The target is an LRRNT domain-containing protein from jawed vertebrates (Gnathostomata), possibly just one domain of it. The site lies near the C-terminal end of the sequence, where a short helical stretch and its flanking loops offer hydrophobic side chains and exposed backbone.

Target sequence: HTETFEDLSVSETSETSVSTSGDIEVPEVTLLPDADEGMPTCLLCTCLGGSVYCDDLKLDSVPPLPKDTTHFYARYNRITKINKSDFAFMNKLKRIDLTGNEIRTIDDKAFLGLPELEELVIRENHISQLPALPETMTLIDASNNNIGSKGIHKEAFKDMTSLLYLYLTDNYIDYIPVPLPDSLRSLHLQRNNIQMMHEDTFCNLKDFNYIRNALEDIRLDSNPINLSKTPQAYICLPRIPIGELI

The starting binder is a 126-residue nanobody: QVQLVESGGGLVQPGGSLRLSCVASGFTFSPYIVYAMGWFRQAPGKEREGLSRIFSGSDGTTSYSDSVKGRFTISRDNAKNTVYLQMNSLKPEDTAVYYCARRDLNELTRITTLYWGQGTQVTVSS

Here is the predicted structure of the unmutated complex.
Amino acid sequence: HTETFEDLSVSETSETSVSTSGDIEVPEVTLLPDADEGMPTCLLCTCLGGSVYCDDLKLDSVPPLPKDTTHFYARYNRITKINKSDFAFMNKLKRIDLTGNEIRTIDDKAFLGLPELEELVIRENHISQLPALPETMTLIDASNNNIGSKGIHKEAFKDMTSLLYLYLTDNYIDYIPVPLPDSLRSLHLQRNNIQMMHEDTFCNLKDFNYIRNALEDIRLDSNPINLSKTPQAYICLPRIPIGELI
Amino acid sequence: QVQLVESGGGLVQPGGSLRLSCVASGFTFSPYIVYAMGWFRQAPGKEREGLSRIFSGSDGTTSYSDSVKGRFTISRDNAKNTVYLQMNSLKPEDTAVYYCARRDLNELTRITTLYWGQGTQVTVSS
């Protein structure tokens, strides 16, 4: 008489709770196995298809999201921290917008496990460090924060071969982050503390043929830099950056 | 109307020297244009390679690719609107069509413009 499961109990993980992600209209559950975590998010926020809109709800933290969420908006809340678990298992998440919160800290790797993340908007917060982000990014907006150049990881953008828009306006950056990916179309650094450019900031010292044909929108206005003193830094650009020339 | 014309190419033995010239004509002076002139080459079946460039202005800032540093020297004669490439210690792998180029950086319009010459053949062989 072999041991077969009398089964009972083929143990069922709490992750197999009745939370089927098929309840898209008003899913009560796509929560992690902690059954006591409070109201289902779609009763507080407006869930529409794969989009979750939690704007202006005085939230103190990122709420538990439905597992099939593609777009998450929680603008103008009171969120102070992004925890590693807040976006765990969000395999379809493409856009996060946390504009106008009170975020000061973001756990290491909070976004790195997001295989489809393309757009992050965290403008108007209190961040001093740009979070590590996946190679899939197309748009990063961290404008109006407290980011200095020490808050940008070395080579933070190197492998982002799809990055089109990088917005870092109104921070405390004192050098342009390098290397910048070839895909970049728009770079906004207005109102920072950039005093100089190196000749390899945009150009390739080993390849004089290198031209950034797509990068036509570079804003450096309201930085303490004189663009006329460093033409070698932008000779490979289709347009001279916007900024002071005298 | 604007033109870059290269000259001084030809056949030379390994270890030899050549001096290329690039005469610029039709370019109007503007205090708002900063420019660089440079030399490029393209061997058959290969991508064009930048070799050296020299910026406008009295200091004449120059730069060189690693493949030619120490062997090639860029210089200019503003009275003749001419840029030179002195090529020493030539090797068979230096065989290519050599092009002069000029890149204008217009500080009024913020537009950059690239001009090319027609090229001159340099062949290094025994």
């Amino acid at each position: 008489h072999t041991e077969t499961f009398e089964d009972l109990s083929v143990s069922e993980t709490s992750e197999t709770s009745v939370s089927t992600s098929g309840d898209i209209e008003v899913p009560e559950v796509t929560l992690l196995p902690d059954a006591d975590e409070g109201m289902p998010t779609c009763l507080l926020c407006t869930c529409l298809g794969g989009s979750v809109y939690c704007d202006d709800l005085k939230l103190d933290s990122v709420p538990p999201l439905p597992k099939d969420t593609t777009h998450f908006y929680a603008r103008y809340n009171r969120i102070t921290k992004i925890n590693k678990s807040d976006f765990a298992f969000m395999n379809k998440l493409k856009r996060i917008d946390l504009t106008g919160n009170e975020i000061r800290t973001i756990d290491d790797k909070a976004f790195l496990g997001l295989p489809e993340l393309e757009e992050l908007v965290i403008r108007e917060n209190h961040i001093s460090q740009l979070p590590a982000l996946p190679e899939t990014m197309t748009l990063i907006d961290a404008s109006n924060n407290n980011i200095g150049s020490k808050g940008i990881h070395k080579e933070a953008f190197k492998d982002m071969t799809s990055l089109l828009y990088l917005y870092l306006t109104d921070n405390y950056i004192d050098y342009i982050p390098v290397p910048l990916p070839d895909s970049l179309r728009s770079l906004h650094l207005q109102r920072n503390n950039i005093q100089m450019m190196h000749e390899d900031t945009f150009c390739n010292l080993k390849d004089f043929n290198y031209i950034r044909n797509a990068l036509e929108d570079i804003r450096l206005d309201s930085n303490p830099i004189n663009l006329s003193k460093t033409p070698q830094a932008y000779i490979c650009l289709p347009r001279i950056p916007i900024g002071e020339l005298i | 109307q604007v033109q870059l014309v290269e000259s001084g190419g030809g056949l030379v033995q390994p270890g030899g020297s050549l001096r290329l010239s690039c005469v610029a004509s039709g370019f109007t002076f503007s205090p708002y244009i900063v420019y660089a002139m440079g030399w490029f080459r393209q061997a058959p079946g290969k991508e064009r390679e930048g070799l050296s460039r020299i910026f406008s202005g009295s200091d004449g800032t120059t730069s060189y690719s690693d493949s030619v540093k120490g062997r090639f020297t860029i210089s200019r004669d503003n009275a003749k609107n001419t840029v030179y490439l002195q090529m020493n210690s030539l090797k068979p792998e230096d065989t290519a069509v050599y092009y002069c180029a000029r890149r204008d950086l217009n500080e009024l319009t913020r537009i950059t413009t690239l001009y090319w010459g027609q090229g001159t053949q340099v062949t290094v062989s025994s």

All structures and outcomes here are computed, with no experiment behind them. Numbering is sequential along each chain rather than by an antibody scheme, and every residue numbered above 200 is the target's.

At the start, the nanobody's F40, R53 and S63 gather around target F208, while R48 makes a backbone hydrogen bond to N209. V34, F55, R103 and L105 cover the helical patch around P231 and I235. Further along CDR3, R110 and T112 hydrogen-bond to the backbone of the target loop running from L237 to G243. Each candidate is compared with the working design, meaning the best one so far.

R53→L, L105→V and T109→A: predicted binding deteriorates sharply versus the starting design. Beforehand, R53 in CDR2 rests on F208, L105 in CDR3 covers P231, Y234 and I235, and T109 has no lasting contact. The candidate cannot be placed reliably, so it is only an inference that shortening the side chains at 53 and 105 costs packing.

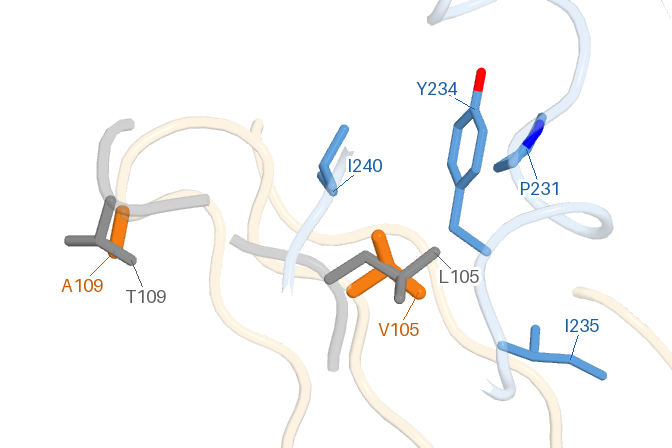
L105→V and T109→A near target P231, Y234 and I235, with old side chains in gray, new ones in orange and target residues in blue. Throughout, dashed lines are the polar contacts of just the one model drawn; some don't hold up in repeat predictions, and the text doesn't count them.

If A36→I and R103→Y are made, binding is likely to be better. Position 36 in CDR1 only grazes I235 either way. Y103 keeps the arginine's packing on I235 but gives up its hydrogen bonds to the I235 and L237 backbone, and F55 loses touch with I235. These contacts don't explain the gain. Both substitutions enter the working design.

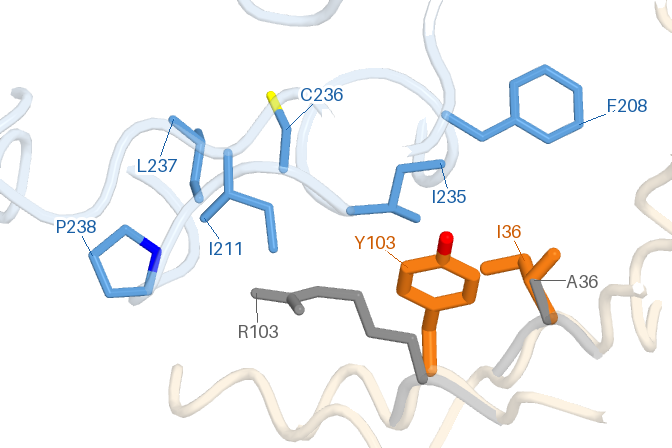
R103→Y and A36→I beside target I211, I235 and L237.

Per the model, R53→L with R110→W probably lowers affinity a great deal. In the working design R53 lies against F208 and I235, while R110 packs against I240 and I242 and bonds to the backbone of I240 and P241. No trustworthy pose emerges for the candidate, and with separate parts of the interface altered, neither substitution can take the blame alone.

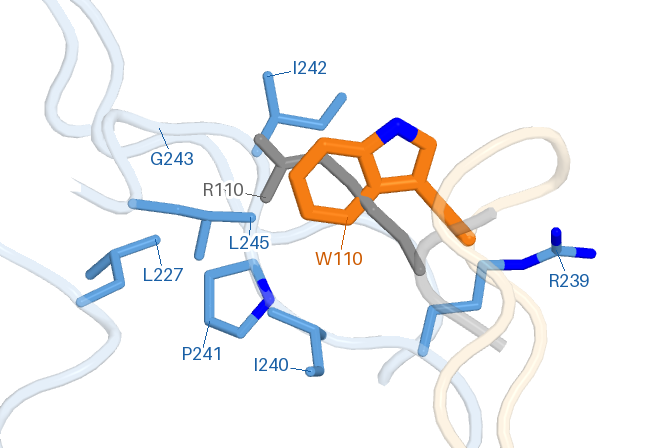
R110→W beside target I240, P241 and I242.

Combining R53→N, L105→F and T112→Y is predicted to weaken binding severely. The docking is uncertain, so only the old contacts are available: R53 on F208 and I235, L105 on P231 and I235, and T112 bonded to the L237 and P238 backbone. Aromatic rings may be too bulky at those CDR3 positions, though the shorter asparagine could also matter.

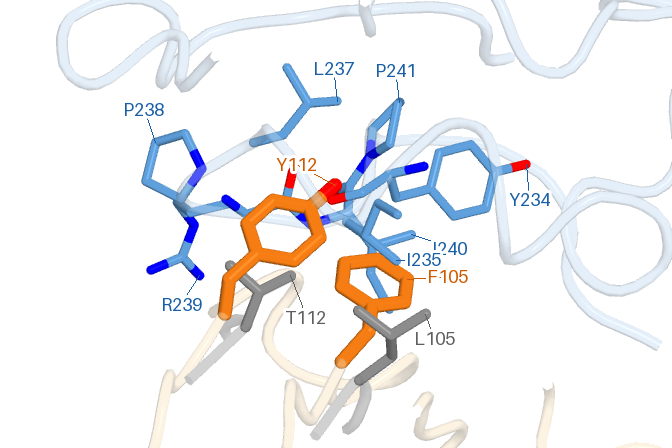
T112→Y and L105→F, overlaid on the earlier design's pose, near target Y234, I235, L237 and P238.

For V34→Y, Y103→R and E107→Y, the computed call is better. In CDR3, E107 reaches only L245, whereas Y107 spreads across S228, Y234, I240 and L245. A ring plausibly suits this largely nonpolar patch better than a carboxylate does. The credit may be shared, because the restored R103 bonds to the I235 backbone again, Y34 keeps the CDR1 contact with P231, and L105 picks up Y234. All three are carried forward.

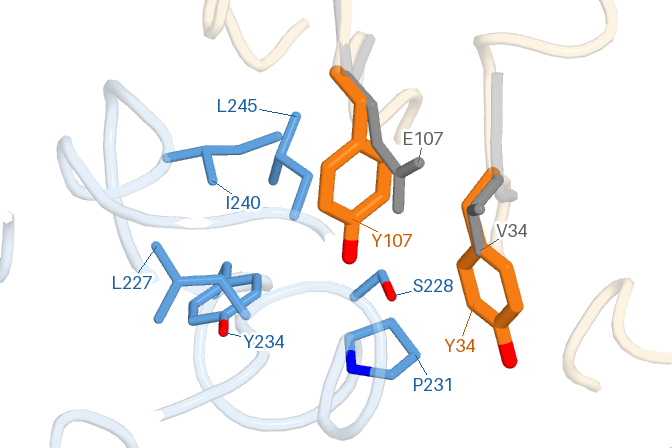
E107→Y and V34→Y among target S228, P231, Y234, I240 and L245.

In the modelling, R110→W with T112→L appears to compromise binding badly. Tryptophan retains the main-chain bond to I240 and lies along I240, P241 and I242, but loses the hydrogen bond to P241. Leucine touches I235, R239 and I240 while forfeiting threonine's bonds to L237 and P238. Extra hydrophobic contact seems a poor trade for a hold on this loop's backbone.

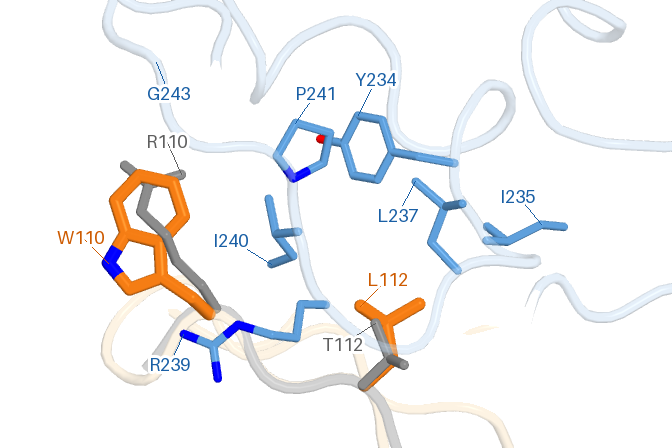
R110→W and T112→L near target I235, L237, R239, I240 and P241.

I36→A, I111→L and T112→V: predicted binding improves over the working design. Valine has threonine's shape without the hydroxyl, and it keeps the main-chain bond to P238 while packing against L237, P238 and R239. L111 settles on R239, where isoleucine only brushes P238. A36 draws back from I235, while F55 gains contact with I235 and S63 with F208. The set is carried forward, and it suggests that the hydroxyl at 112 is dispensable.

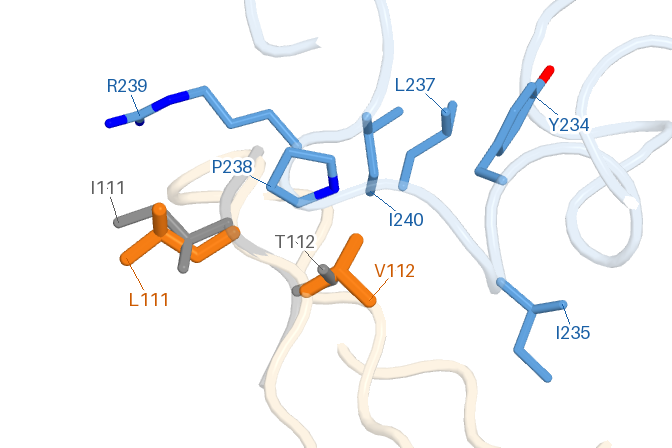
T112→V and I111→L against target L237, P238 and R239.

With N106→Q, Y107→L and R110→I, binding is likely to be far poorer. N106 hardly meets I240 to begin with, but Y107 covers S228, I240 and L245, and R110 bonds to I240 and P241. Losing the ring and the arginine together is a reasonable suspect, although there is no dependable structure to check it against.

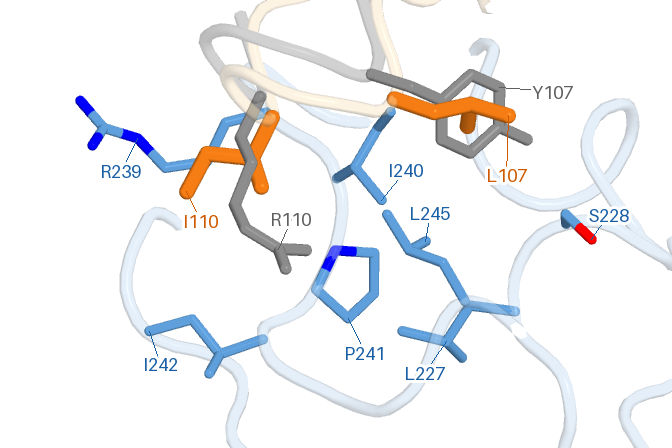
R110→I and Y107→L near target S228, I240, P241 and L245.

The model suggests that Y34→K, N106→Y and R110→Y together lower affinity. K34 still sits on P231, and position 106 stays marginal to I240. The clearest change is at 110, where tyrosine keeps the main-chain bond to I240 and adds packing on I240 and I242, but drops the bond to P241. Arginine may simply be the better donor to that carbonyl.

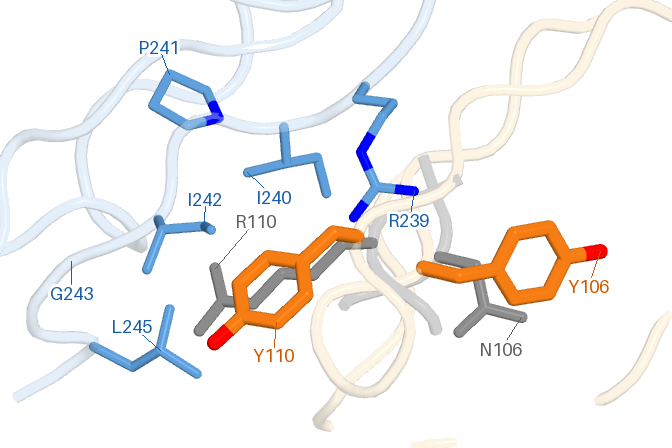
R110→Y and N106→Y beside target I240, P241 and I242.

L105→F with L111→Y is expected to weaken binding greatly. F105 holds leucine's contacts with P231, Y234 and I235 but not I240, and Y111 stays on R239. Elsewhere, S63 leaves F208, while F55 gains P231 and R110 gains packing on I240. The rings may fit less comfortably than leucines, but such modest shifts don't account for so large a drop.

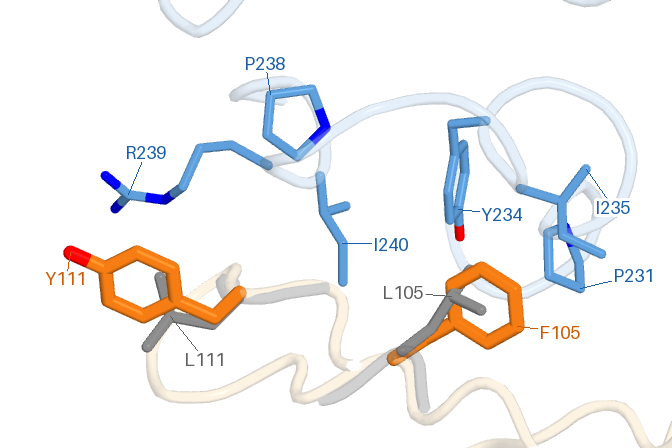
L105→F and L111→Y with target P231, Y234, I235 and R239.

For Y34→I, R110→I and V112→L, the prediction is far worse. I34 remains on P231, but I110 cannot donate a hydrogen bond to P241, and L112 shifts onto I235, R239 and I240 without the main-chain bond to P238. Leucine behaves the same way when it replaces threonine here, so its shape may disturb the backbone pairing. A new salt bridge from binder D66 to target K206 and a bond from R103 to L237 do not compensate.

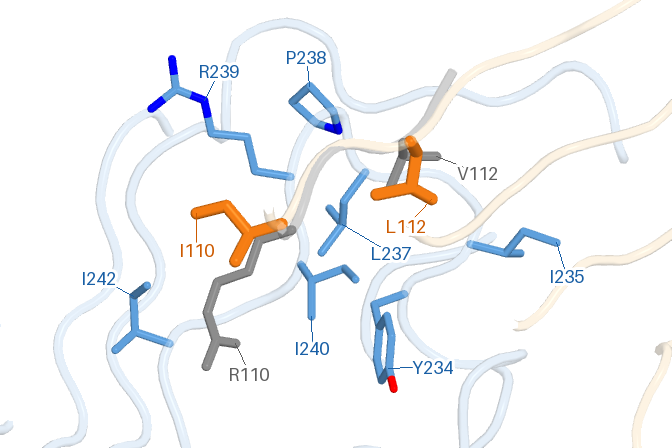
V112→L and R110→I near target I235, P238, R239 and I240.

By the calculation, A36→Y, R53→L and V112→I appear to compromise binding heavily. Y36 now packs against I235, and L53 keeps the contact with F208. I112 adds I240 to valine's contacts yet loses the main-chain bond to P238, hinting that even one extra carbon is too much. There are other possible causes: F40 leaves N209, L105 leaves I235, and binder K69 approaches the like-charged K206, although S63 gains a bond to the L205 backbone.

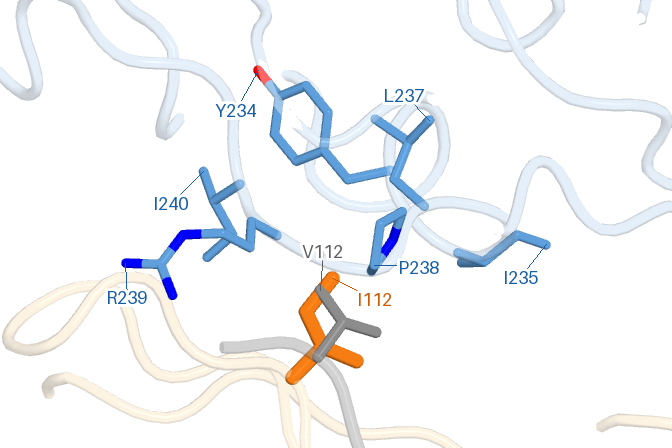
V112→I against target L237, P238, R239 and I240.

F55→Y and R110→Q: modelled binding deteriorates versus the working design. In CDR2, Y55 stays on Q232 but loses phenylalanine's contact with I235. Glutamine preserves the main-chain bond to I240 but not the bond to P241, perhaps because it is too short to reach. Either loss could be responsible.

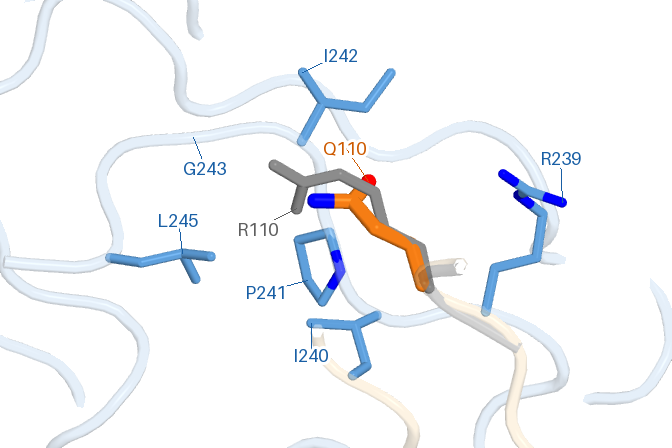
R110→Q beside target I240, P241 and I242.

If Y34→L, N106→D and T113→S are made, binding is likely to be comparable. Leucine takes over tyrosine's seat on P231, residue 106 still only skims I240, and neither side chain at 113 engages the target consistently. F55 adds a contact with P231. These positions look tolerant of such changes, but the working design stays as it is.

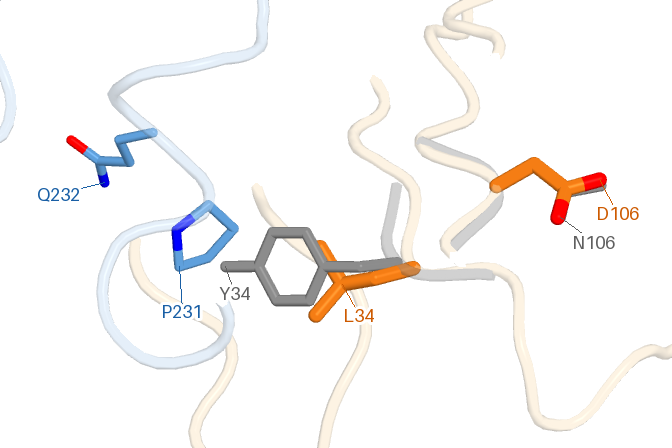
Y34→L and N106→D, shown with target P231 and Q232.

Per the model, Y34→K, R53→K and R110→Y probably reduce affinity. K34 stays on P231, which F55 also reaches, and K53 keeps F208 while adding I235. Y110 again exchanges the P241 hydrogen bond for packing on I240 and I242. That fits a preference for arginine at 110, but K34 accompanies Y110 both times, so their effects can't be separated.

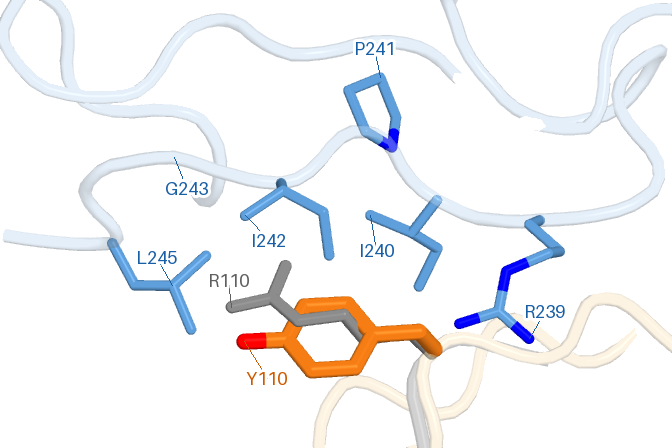
R110→Y near target I240, P241 and I242.

N106→D, Y107→L and L111→I are predicted to weaken binding. D106 remains at the fringe of I240. L107 holds only L245, giving up S228 and I240, and I111 merely brushes P238 and R239 where leucine packs against R239. R110 gains L245, but L105 loses P231. Since D106 also occurs in a neutral candidate, thinner packing at 107 and 111 is the likelier cause.

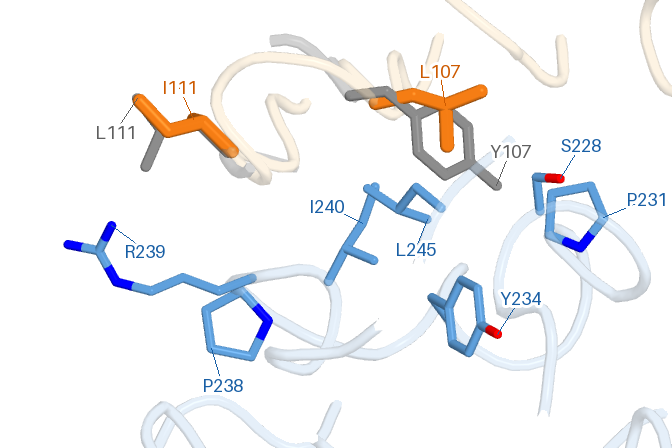
Y107→L and L111→I among target S228, P238, R239, I240 and L245.

The best design overall is the working design formed by I36→A, I111→L and T112→V. Positions 36 and 103 have returned to their original residues, so it differs from the start by V34→Y, E107→Y, I111→L and T112→V. Its predicted binding is far better than the start's, and its interface is modelled with confidence.

Its sequence is: QVQLVESGGGLVQPGGSLRLSCVASGFTFSPYIYYAMGWFRQAPGKEREGLSRIFSGSDGTTSYSDSVKGRFTISRDNAKNTVYLQMNSLKPEDTAVYYCARRDLNYLTRLVTLYWGQGTQVTVSS

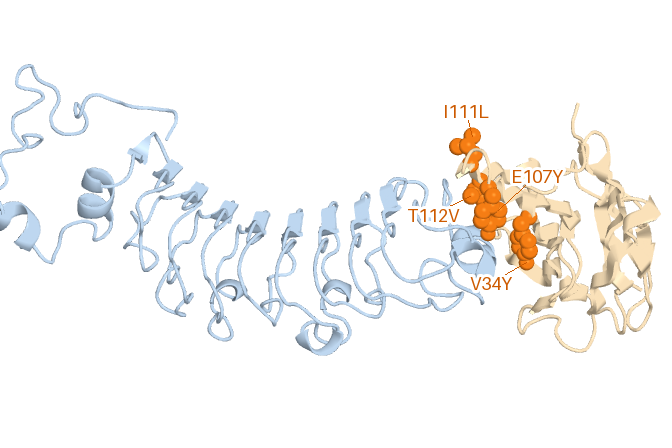
The whole final complex, with the target in pale blue, the binder in pale orange and side chains that differ from the start as orange spheres.

The predictions favor a CDR3 that pairs with the backbone of the target loop from P238 to P241. That means a small branched residue at binder position 112, valine or threonine, which preserves the main-chain bond to P238. It also means arginine at 110, the only residue tried there that is seen to bond to P241. Around them, the favored packing comes from tyrosine at 107 across S228, I240 and L245, leucine at 111 on R239, and leucine at 105 on the helical patch. F55 and R103 cover I235, although tyrosine at 103 also appears in an improved candidate, and F40, R53 and S63 surround F208.

Positions 34, 106 and 113 seem to leave some freedom. The changes to avoid are larger side chains at 112, trading the P241 hydrogen bond for hydrophobic bulk, shrinking Y107 to leucine, and replacing R53 or L105. Every candidate carries several substitutions, so these preferences are inferred from patterns across the predictions rather than from isolated effects.